User: The target is a DNA-binding NarL/FixJ family response regulator from Methylobacterium brachiatum, possibly just one domain: MMGPATTGVPNLTAVEVAVLRRAVGGLAEKEIATELGLCRQSVGRHLRRIRNKAGITTLQSRRPLVLLARRLGLEPT

The starting binder is an antibody Fv: VH: QVQLQESGPGLVKPSETLSLTCTVSGGSIRNRFDPWTWIRQSPGKGLEWIGHIRYNGNTNYNPSLKSRLTISIDTSKTQFSLKLSSVTAADTAIYYCVRVNEGSLLDIWGQGTMVTVSS VL: DIQMTQSPSSLSASVGDRVTITCQASQDVNDDLNWYQQKPGKAPKLLIYDASTLQTGVPSRFSGSGSGTDFTFTISSLQPEDIATYFCQHDWIFPLAFGGGTKVEIK

Here is the predicted structure of the unmutated complex.
């Protein structure tokens, strides 16, 4: 039985983790799409889901994603 | 009180390899998140990001230099280095090593070292 | 790759003047735009990050604004110690890139 997912740390899917690590590593959405075998629009949707799950609503900068990855222990790729 | 210091030859002949070392003091080089960066500055091109290396050895290189460029890290000596092969006069510049903070801020710079490529 | 176009390349102003520098990115960089000050013989120093956030210890006369492709850096009241070259830089995607710089001098 899984407990609630509301501990203040977002639960990212495996694809979201893969996308996040590359985005914070500085790859453009097109490059991420190529590496993961996704279309560019799908990468954009995953990034929006990541931001929503993390409560990132006010700034569009990359730095909130960098801090999220660090909090989750996810090294950039 | 992290400090960075560039070292290496100030004069390099054309077609040879430029080799620089950055020594990190007053802090750890073992940050697994933030990369260690090389940037150069010349009168013709201004400030140019060369590339960076993370503690785990992962690198990203400026595409303009990638075919001639190697950045490496030696955690036992708290150093990271730059090798640029087949240099020309266009590679004459001041070379800076730079600490990145929080994934994108170039907040601590070495003092810079002048490298002249002269035939 | 993203090019940063900075203007003007140089300017002269009097102490107390308002100074404005602009920076244009060839592609949308959201808020991932930084400003640096470089004094002669010194490494650049970060002043502003994320378009408008002042680095710790930077005087409040410095400010930045903009988002997307068009950015502005302002010194509200120029001081003698502000003689320097100023650079914008995006950190949205690799390769990172800098503007060509603006040399600020006192009349």
């Amino acid at each position: 039985m899984m407990g609630p997912a509301t501990t203040g740390v977002p639960n990212l899917t495996a694809v979201e983790v893969a996308v996040l690590r590359r985005a914070v590593g500085g790859l453009a959405e097109k490059e991420i799409a190529t590496e993961l075998g996704l279309c560019r629009q799908s990468v954009g949707r995953h990034l929006r889901r990541i931001r929503n799950k993390a409560g990132i609503t006010t700034l569009q900068s990359r730095r909130p994603l960098v801090l999220l990855a660090r909090r989750l222990g996810l090294e950039p790729t | 009180q992290v400090q960075l210091q560039e070292s290496g030859p100030g004069l390099v002949k054309p077609s040879e390899t430029l080799s620089l070392t950055c020594t990190v003091s007053g802090g750890s080089i073992r940050n697994r998140f933030d990369p260690w960066t090389w940037i150069r500055q010349s009168p013709g091109k201004g400030l140019e990001w060369i590339g960076h290396i993370r503690y785990n050895g992962n690198t990203n290189y400026n595409p303009s230099l990638k075919s001639r460029l190697t950045i490496s890290i030696d955690t036992s000596k708290t150093q990271f280095s730059l090798k640029l092969s087949s240099v020309t006069a266009a590679d004459t510049a001041i070379y800076y090593c730079v600490r990145v903070n929080e994934g994108s801020l170039l907040d601590i710079w070495g003092q810079g070292t002048m490298v002249t490529v002269s035939s | 790759d993203i090019q940063m176009t900075q203007s003007p390349s140089s300017l002269s102003a009097s102490v107390g003047d308002r100074v404005t520098i602009t920076c244009q990115a060839s592609q949308d960089v959201n808020d991932d735009l930084n400003w640096y000050q470089q004094k002669p013989g010194k490494a650049p120093k970060l002043l502003i990050y994320d378009a408008s956030t002042l680095q710790t210890g930077v005087p409040s006369r410095f400010s930045g604004s903009g988002s997307g492709t068009d950015f502005t850096f302002t010194i509200s009241s120029l001081q003698p110690e502000d003689i320097a070259t100023y650079f914008c830089q995006h950190d949205w995607i690799f390769p990172l890139a800098f503007g060509g710089g603006t040399k600020v001098e006192i009349k």

Where does it sit?

Reply: Against the target's Gly25 to Ala28 and parts of the stretch from Thr58 to Thr77, including helical Arg62, Arg63 and Arg70. Binder residues carry H: or L: for heavy or light chain and are numbered sequentially along each; target residues have no prefix. All structures and outcomes here are computed, not measured.

User: After H:G103S, how well does the antibody bind?

Reply: Probably less well. H:Gly103, in CDR-H3, only grazes Val66. The mutant cannot be placed confidently, so contacts offer no explanation. Glycine stays.

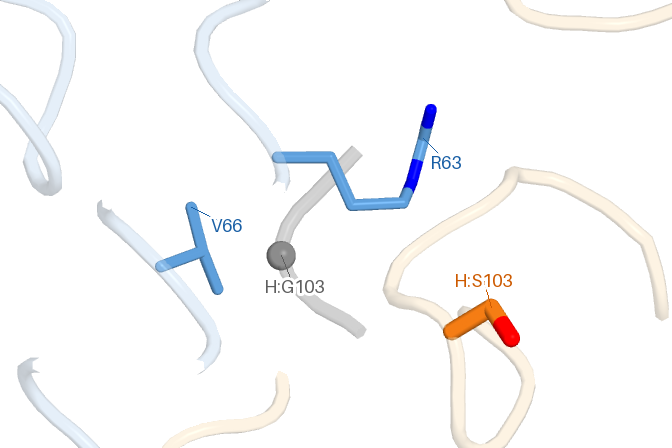
H:G103S laid onto the earlier pose near Arg63 and Val66, with the old side chain gray, the new orange and target residues blue. Dashes in these pictures mark polar contacts in a single prediction; a bond that most other predictions lack is treated as absent in the text.

User: In which direction does H:N31R push binding?

Reply: Downward, in the prediction. H:Asn31, in CDR-H1, brushes Arg70. Another arginine might repel it, but this mutant's pose is too uncertain to tell. Asparagine stays.

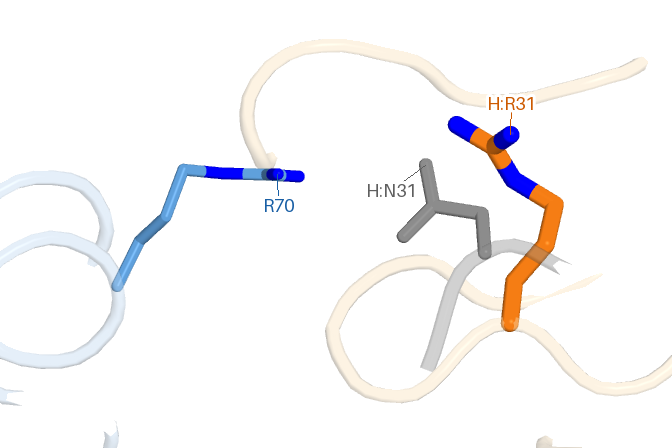
H:N31R beside Arg70.

User: Explain what H:S104V does to binding.

Reply: It is predicted to enhance it, and becomes the running best. In CDR-H3, serine's hydrogen bond to Arg63 gives way to valine resting against Arg62 and Arg63, whose carbon stems plausibly suit a nonpolar neighbor. H:Glu102 also gains a salt bridge to Arg63, and H:Tyr55 replaces H:Asn56 in hydrogen bonding to Glu75, though H:Leu105 loses Arg63 and L:Phe94 loses Gly25.

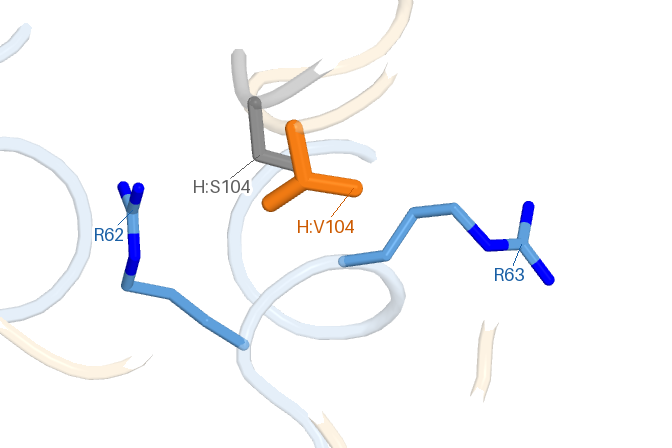
H:S104V with Arg62 and Arg63.

User: Suppose L:F94L were present. Would this be a poorer binder?

Reply: No, it is predicted to be far better, and is carried forward. Both side chains lie against Gly26, but leucine also makes a backbone-to-backbone hydrogen bond with it, perhaps because a smaller residue lets CDR-L3 settle closer. H:Leu105 returns to Arg63. Arg62 gains a bond to the L:Trp92 backbone, while losing one to the H:Gly103 backbone and a salt bridge with L:Asp91.

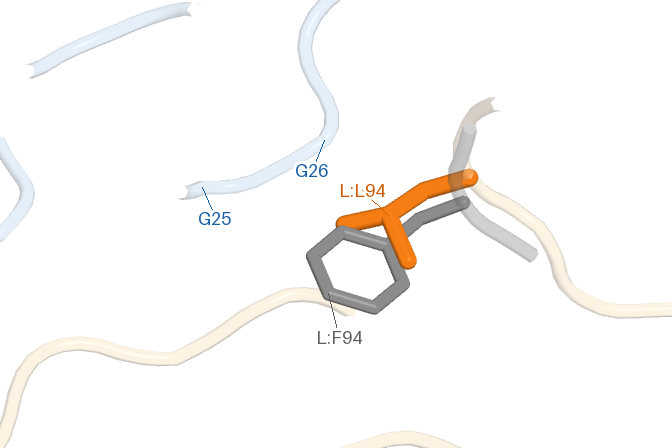
L:F94L with Gly25 and Gly26.

User: How well does it bind after L:I93E?

Reply: Probably about as well as the running best. Either side chain at this CDR-L3 position leans on Ala28, suggesting that the contact tolerates a charge. Isoleucine is retained.

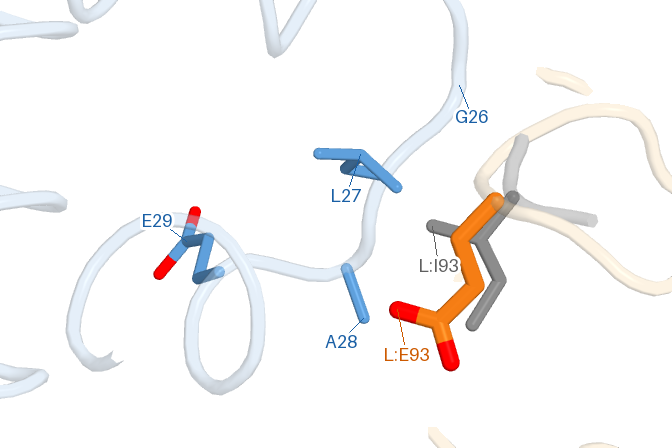
L:I93E beside Gly26, Leu27, Ala28 and Glu29.

User: Which way does H:E102Y move binding?

Reply: Sharply downward, the model predicts. H:Glu102 lies against Arg63 and Leu67 and forms a salt bridge with Arg63. Tyrosine merely skims these, Val66 and Arg70, while H:Val104 loses Arg62 and H:Leu105 loses Arg63. The bulky, neutral ring seems to loosen CDR-H3, outweighing new CDR-H1 contacts with Gly73. Glutamate stays.

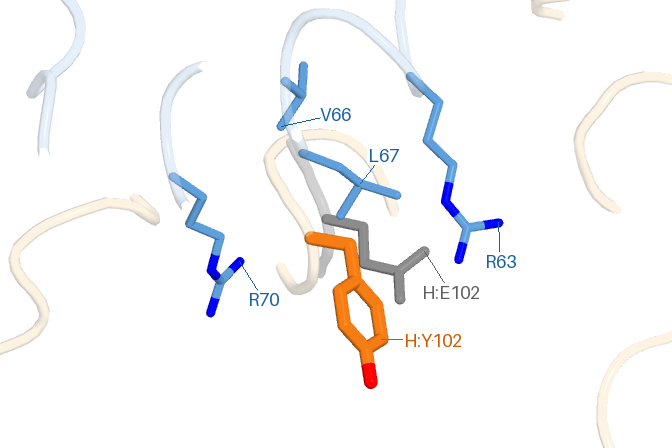
H:E102Y among Arg63, Val66, Leu67 and Arg70.

User: Explain the effect of H:R54T.

Reply: It greatly impairs predicted binding. H:Arg54 reaches from CDR-H2 to Pro76, whereas threonine makes no lasting contact. H:Tyr55 also lets go of Glu75. H:Asn56 picks up that hydrogen bond and H:Phe33 meets Gly73, apparently without compensating. The change is dropped.

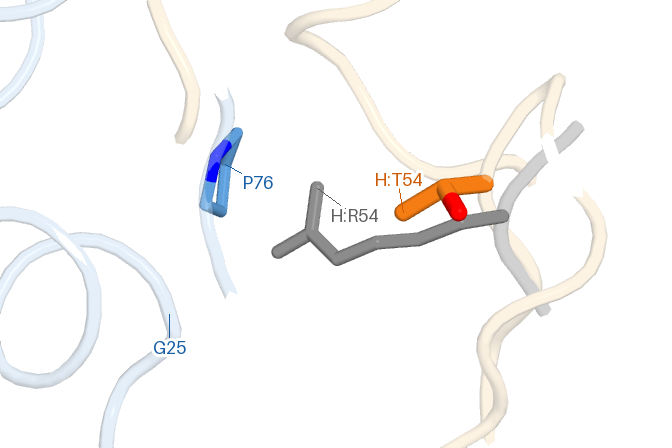
H:R54T near Gly25 and Pro76.

User: Would L:W92K make it a poorer binder?

Reply: No, a better one by prediction, and the new running best. L:Trp92, in CDR-L3, bonds to Arg62 through its backbone, while lysine hardly touches that residue. The contacts do not explain the gain.

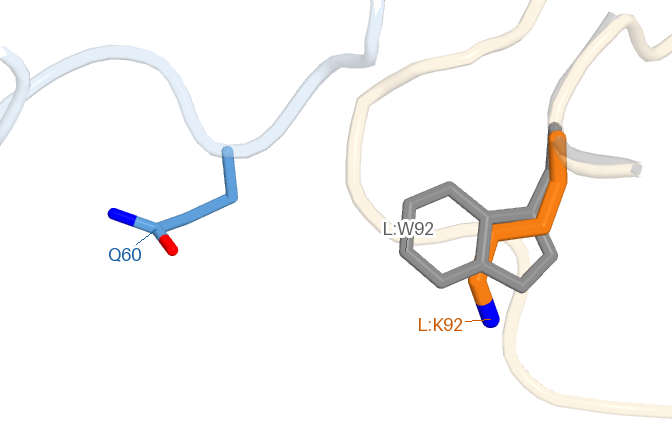
L:W92K near Gln60.

User: After L:D32L, how well does it bind?

Reply: Probably far less well. L:Asp32, in CDR-L1, sits against Ser61 and Arg62 and hydrogen bonds to the Arg62 backbone. Leucine's side chain cannot make that bond and only rests on Arg62. L:Asp31 also loses its bond to the Gln60 backbone, and H:Glu102 and H:Leu105 pack less against Arg63. The aspartate appears to anchor a wider network, and it stays.

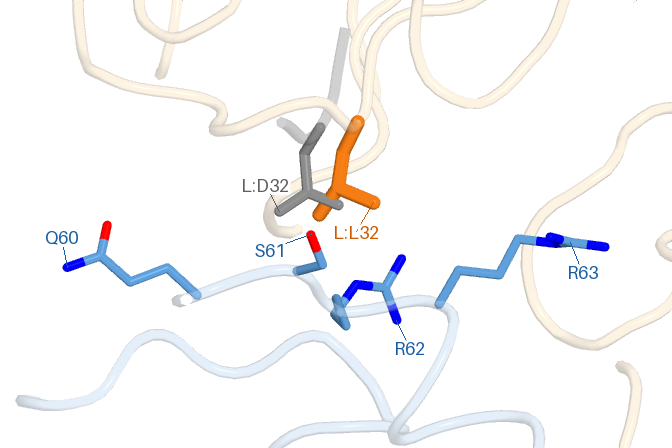
L:D32L with Gln60, Ser61, Arg62 and Arg63.

User: In which direction does H:E102D push binding?

Reply: Nowhere much, in the model. Aspartate preserves the Arg63 salt bridge and the packing against Arg63 and Leu67. Given the tyrosine result, an acid seems to matter here more than its exact length. The running best keeps glutamate.

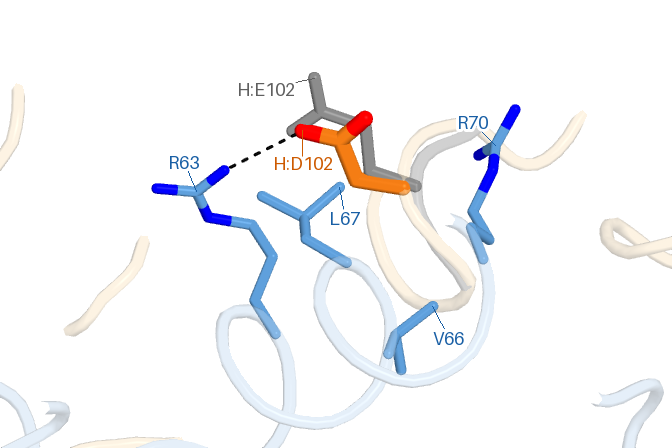
H:E102D among Arg63, Val66, Leu67 and Arg70.

User: Explain what H:R54V does.

Reply: It is expected to impair binding severely, so arginine stays. Valine still touches Pro76, and H:Phe33 and H:Asn56 gain contacts with Leu74 and Glu75 respectively, so the contacts do not account for the drop. Since threonine also fares badly, arginine's length or charge may be what counts.

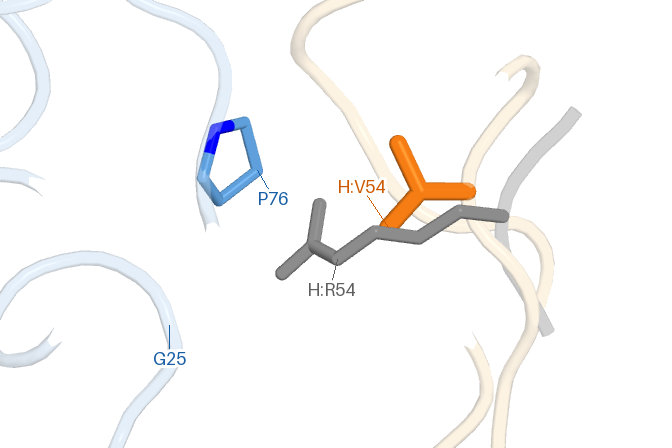
H:R54V near Gly25 and Pro76.

User: Suppose L:Y49D were present. Would binding be poorer?

Reply: Yes, the prediction is poorer, and tyrosine is kept. This framework residue lies against Arg63, and aspartate trades that packing for a salt bridge. Arg63 already pairs with L:Asp50 and H:Glu102, so another acid may be worth less than an aromatic surface.

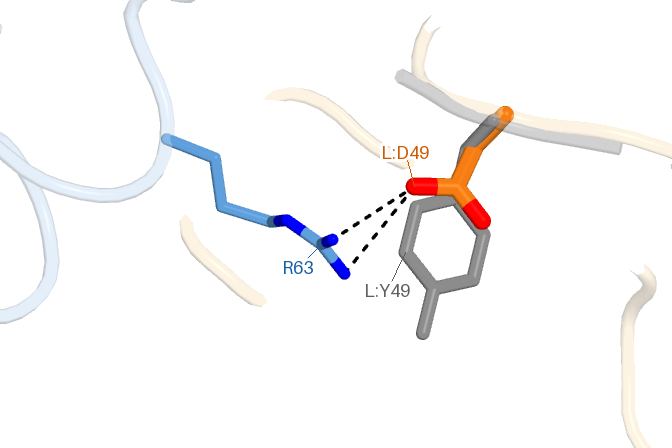
L:Y49D beside Arg63.

User: How well does it bind with H:F33W?

Reply: Probably about as well as before. H:Phe33, in CDR-H1, covers Arg70 and Glu75. Tryptophan does too and adds Gly73, so there seems to be room for a larger ring but little reward. Phenylalanine remains.

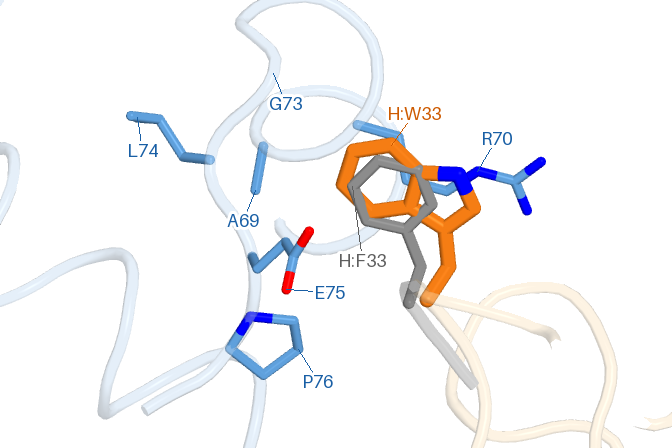
H:F33W beside Ala69, Arg70 and Gly73 to Pro76.

User: Which way does H:N101Y push binding?

Reply: Predicted binding stays about level. H:Asn101, in CDR-H3, scarcely reaches Arg70, and tyrosine finds no steady partner, so neither seems to contribute much directly. The change is not adopted.

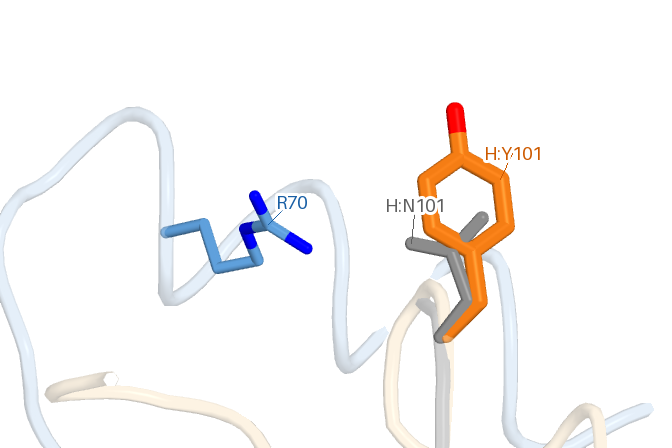
H:N101Y near Arg70.

User: Explain how H:F33D affects binding.

Reply: It strongly impairs it in the model. The ring's packing on Arg70 and Glu75 disappears, and aspartate, though touching Pro76, puts a negative charge near Glu75. H:Arg32 also stops packing against Glu75. Lost surface and repulsion probably both contribute, and phenylalanine stays.

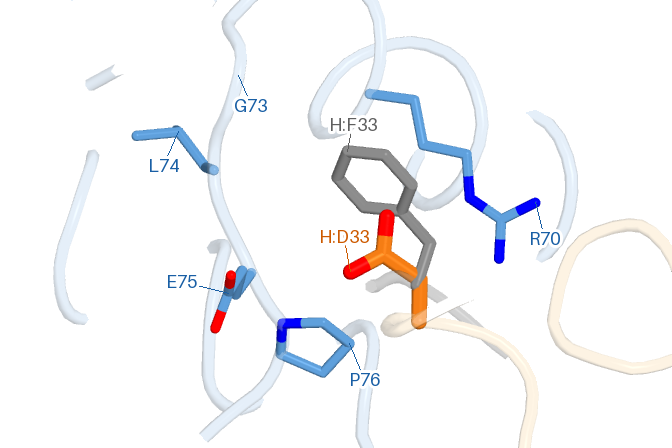
H:F33D beside Arg70 and Gly73 to Pro76.

User: Would L:L94I make it a poorer binder?

Reply: No, it is predicted to be about as good. Isoleucine gives up leucine's packing on Gly26 but keeps the backbone hydrogen bond, suggesting that this bond matters more. Leucine is retained.

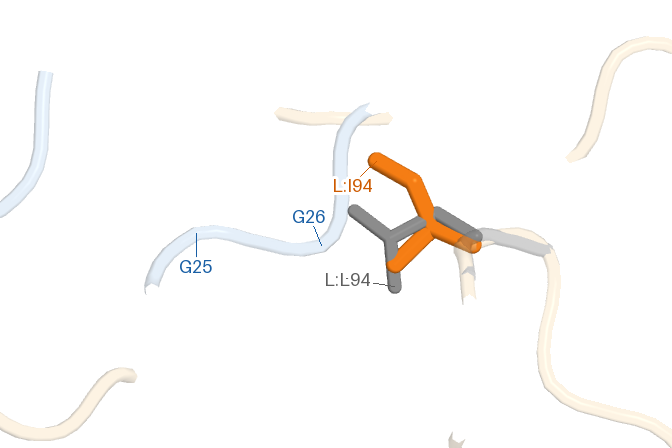
L:L94I with Gly25 and Gly26.

User: Which design is best overall?

Reply: The one carrying H:S104V, L:F94L and L:W92K, which has a confidently modelled interface and is predicted to bind far better than the start.

Its sequence is: VH: QVQLQESGPGLVKPSETLSLTCTVSGGSIRNRFDPWTWIRQSPGKGLEWIGHIRYNGNTNYNPSLKSRLTISIDTSKTQFSLKLSSVTAADTAIYYCVRVNEGVLLDIWGQGTMVTVSS VL: DIQMTQSPSSLSASVGDRVTITCQASQDVNDDLNWYQQKPGKAPKLLIYDASTLQTGVPSRFSGSGSGTDFTFTISSLQPEDIATYFCQHDKILPLAFGGGTKVEIK

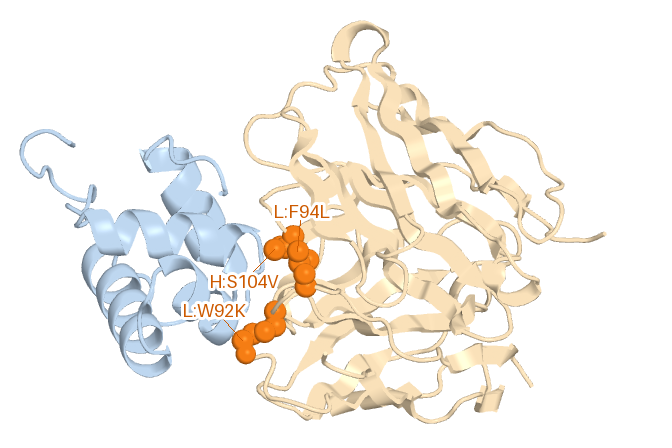
The final complex, with the target pale blue, the binder pale orange and the changed side chains as orange spheres.

User: What does this target want from a binder?

Reply: The predictions favor surrounding Arg63 with both charge and packing: an acid of either length at H:102 alongside L:Asp50, with H:Val104, H:Leu105 and L:Tyr49 supplying surface. They also favor hydrogen bonds to the target's backbone, from L:Asp32 to Arg62 and from the main chain of leucine or isoleucine at L:94 to Gly26.

Around Arg70, Glu75 and Pro76, they favor an aromatic ring at H:33 and arginine at H:54, with the untested H:Asp34 and H:Arg32 providing salt bridges. Lysine is preferred to tryptophan at L:92 for unclear reasons, while L:93 and H:101 tolerate the changes tried.

They disfavor acids replacing the rings at H:33 or L:49, tyrosine or leucine replacing the acids at H:102 or L:32, and short branched side chains at H:54. Serine at H:103 and arginine at H:31 also look best avoided, though their poses are uncertain.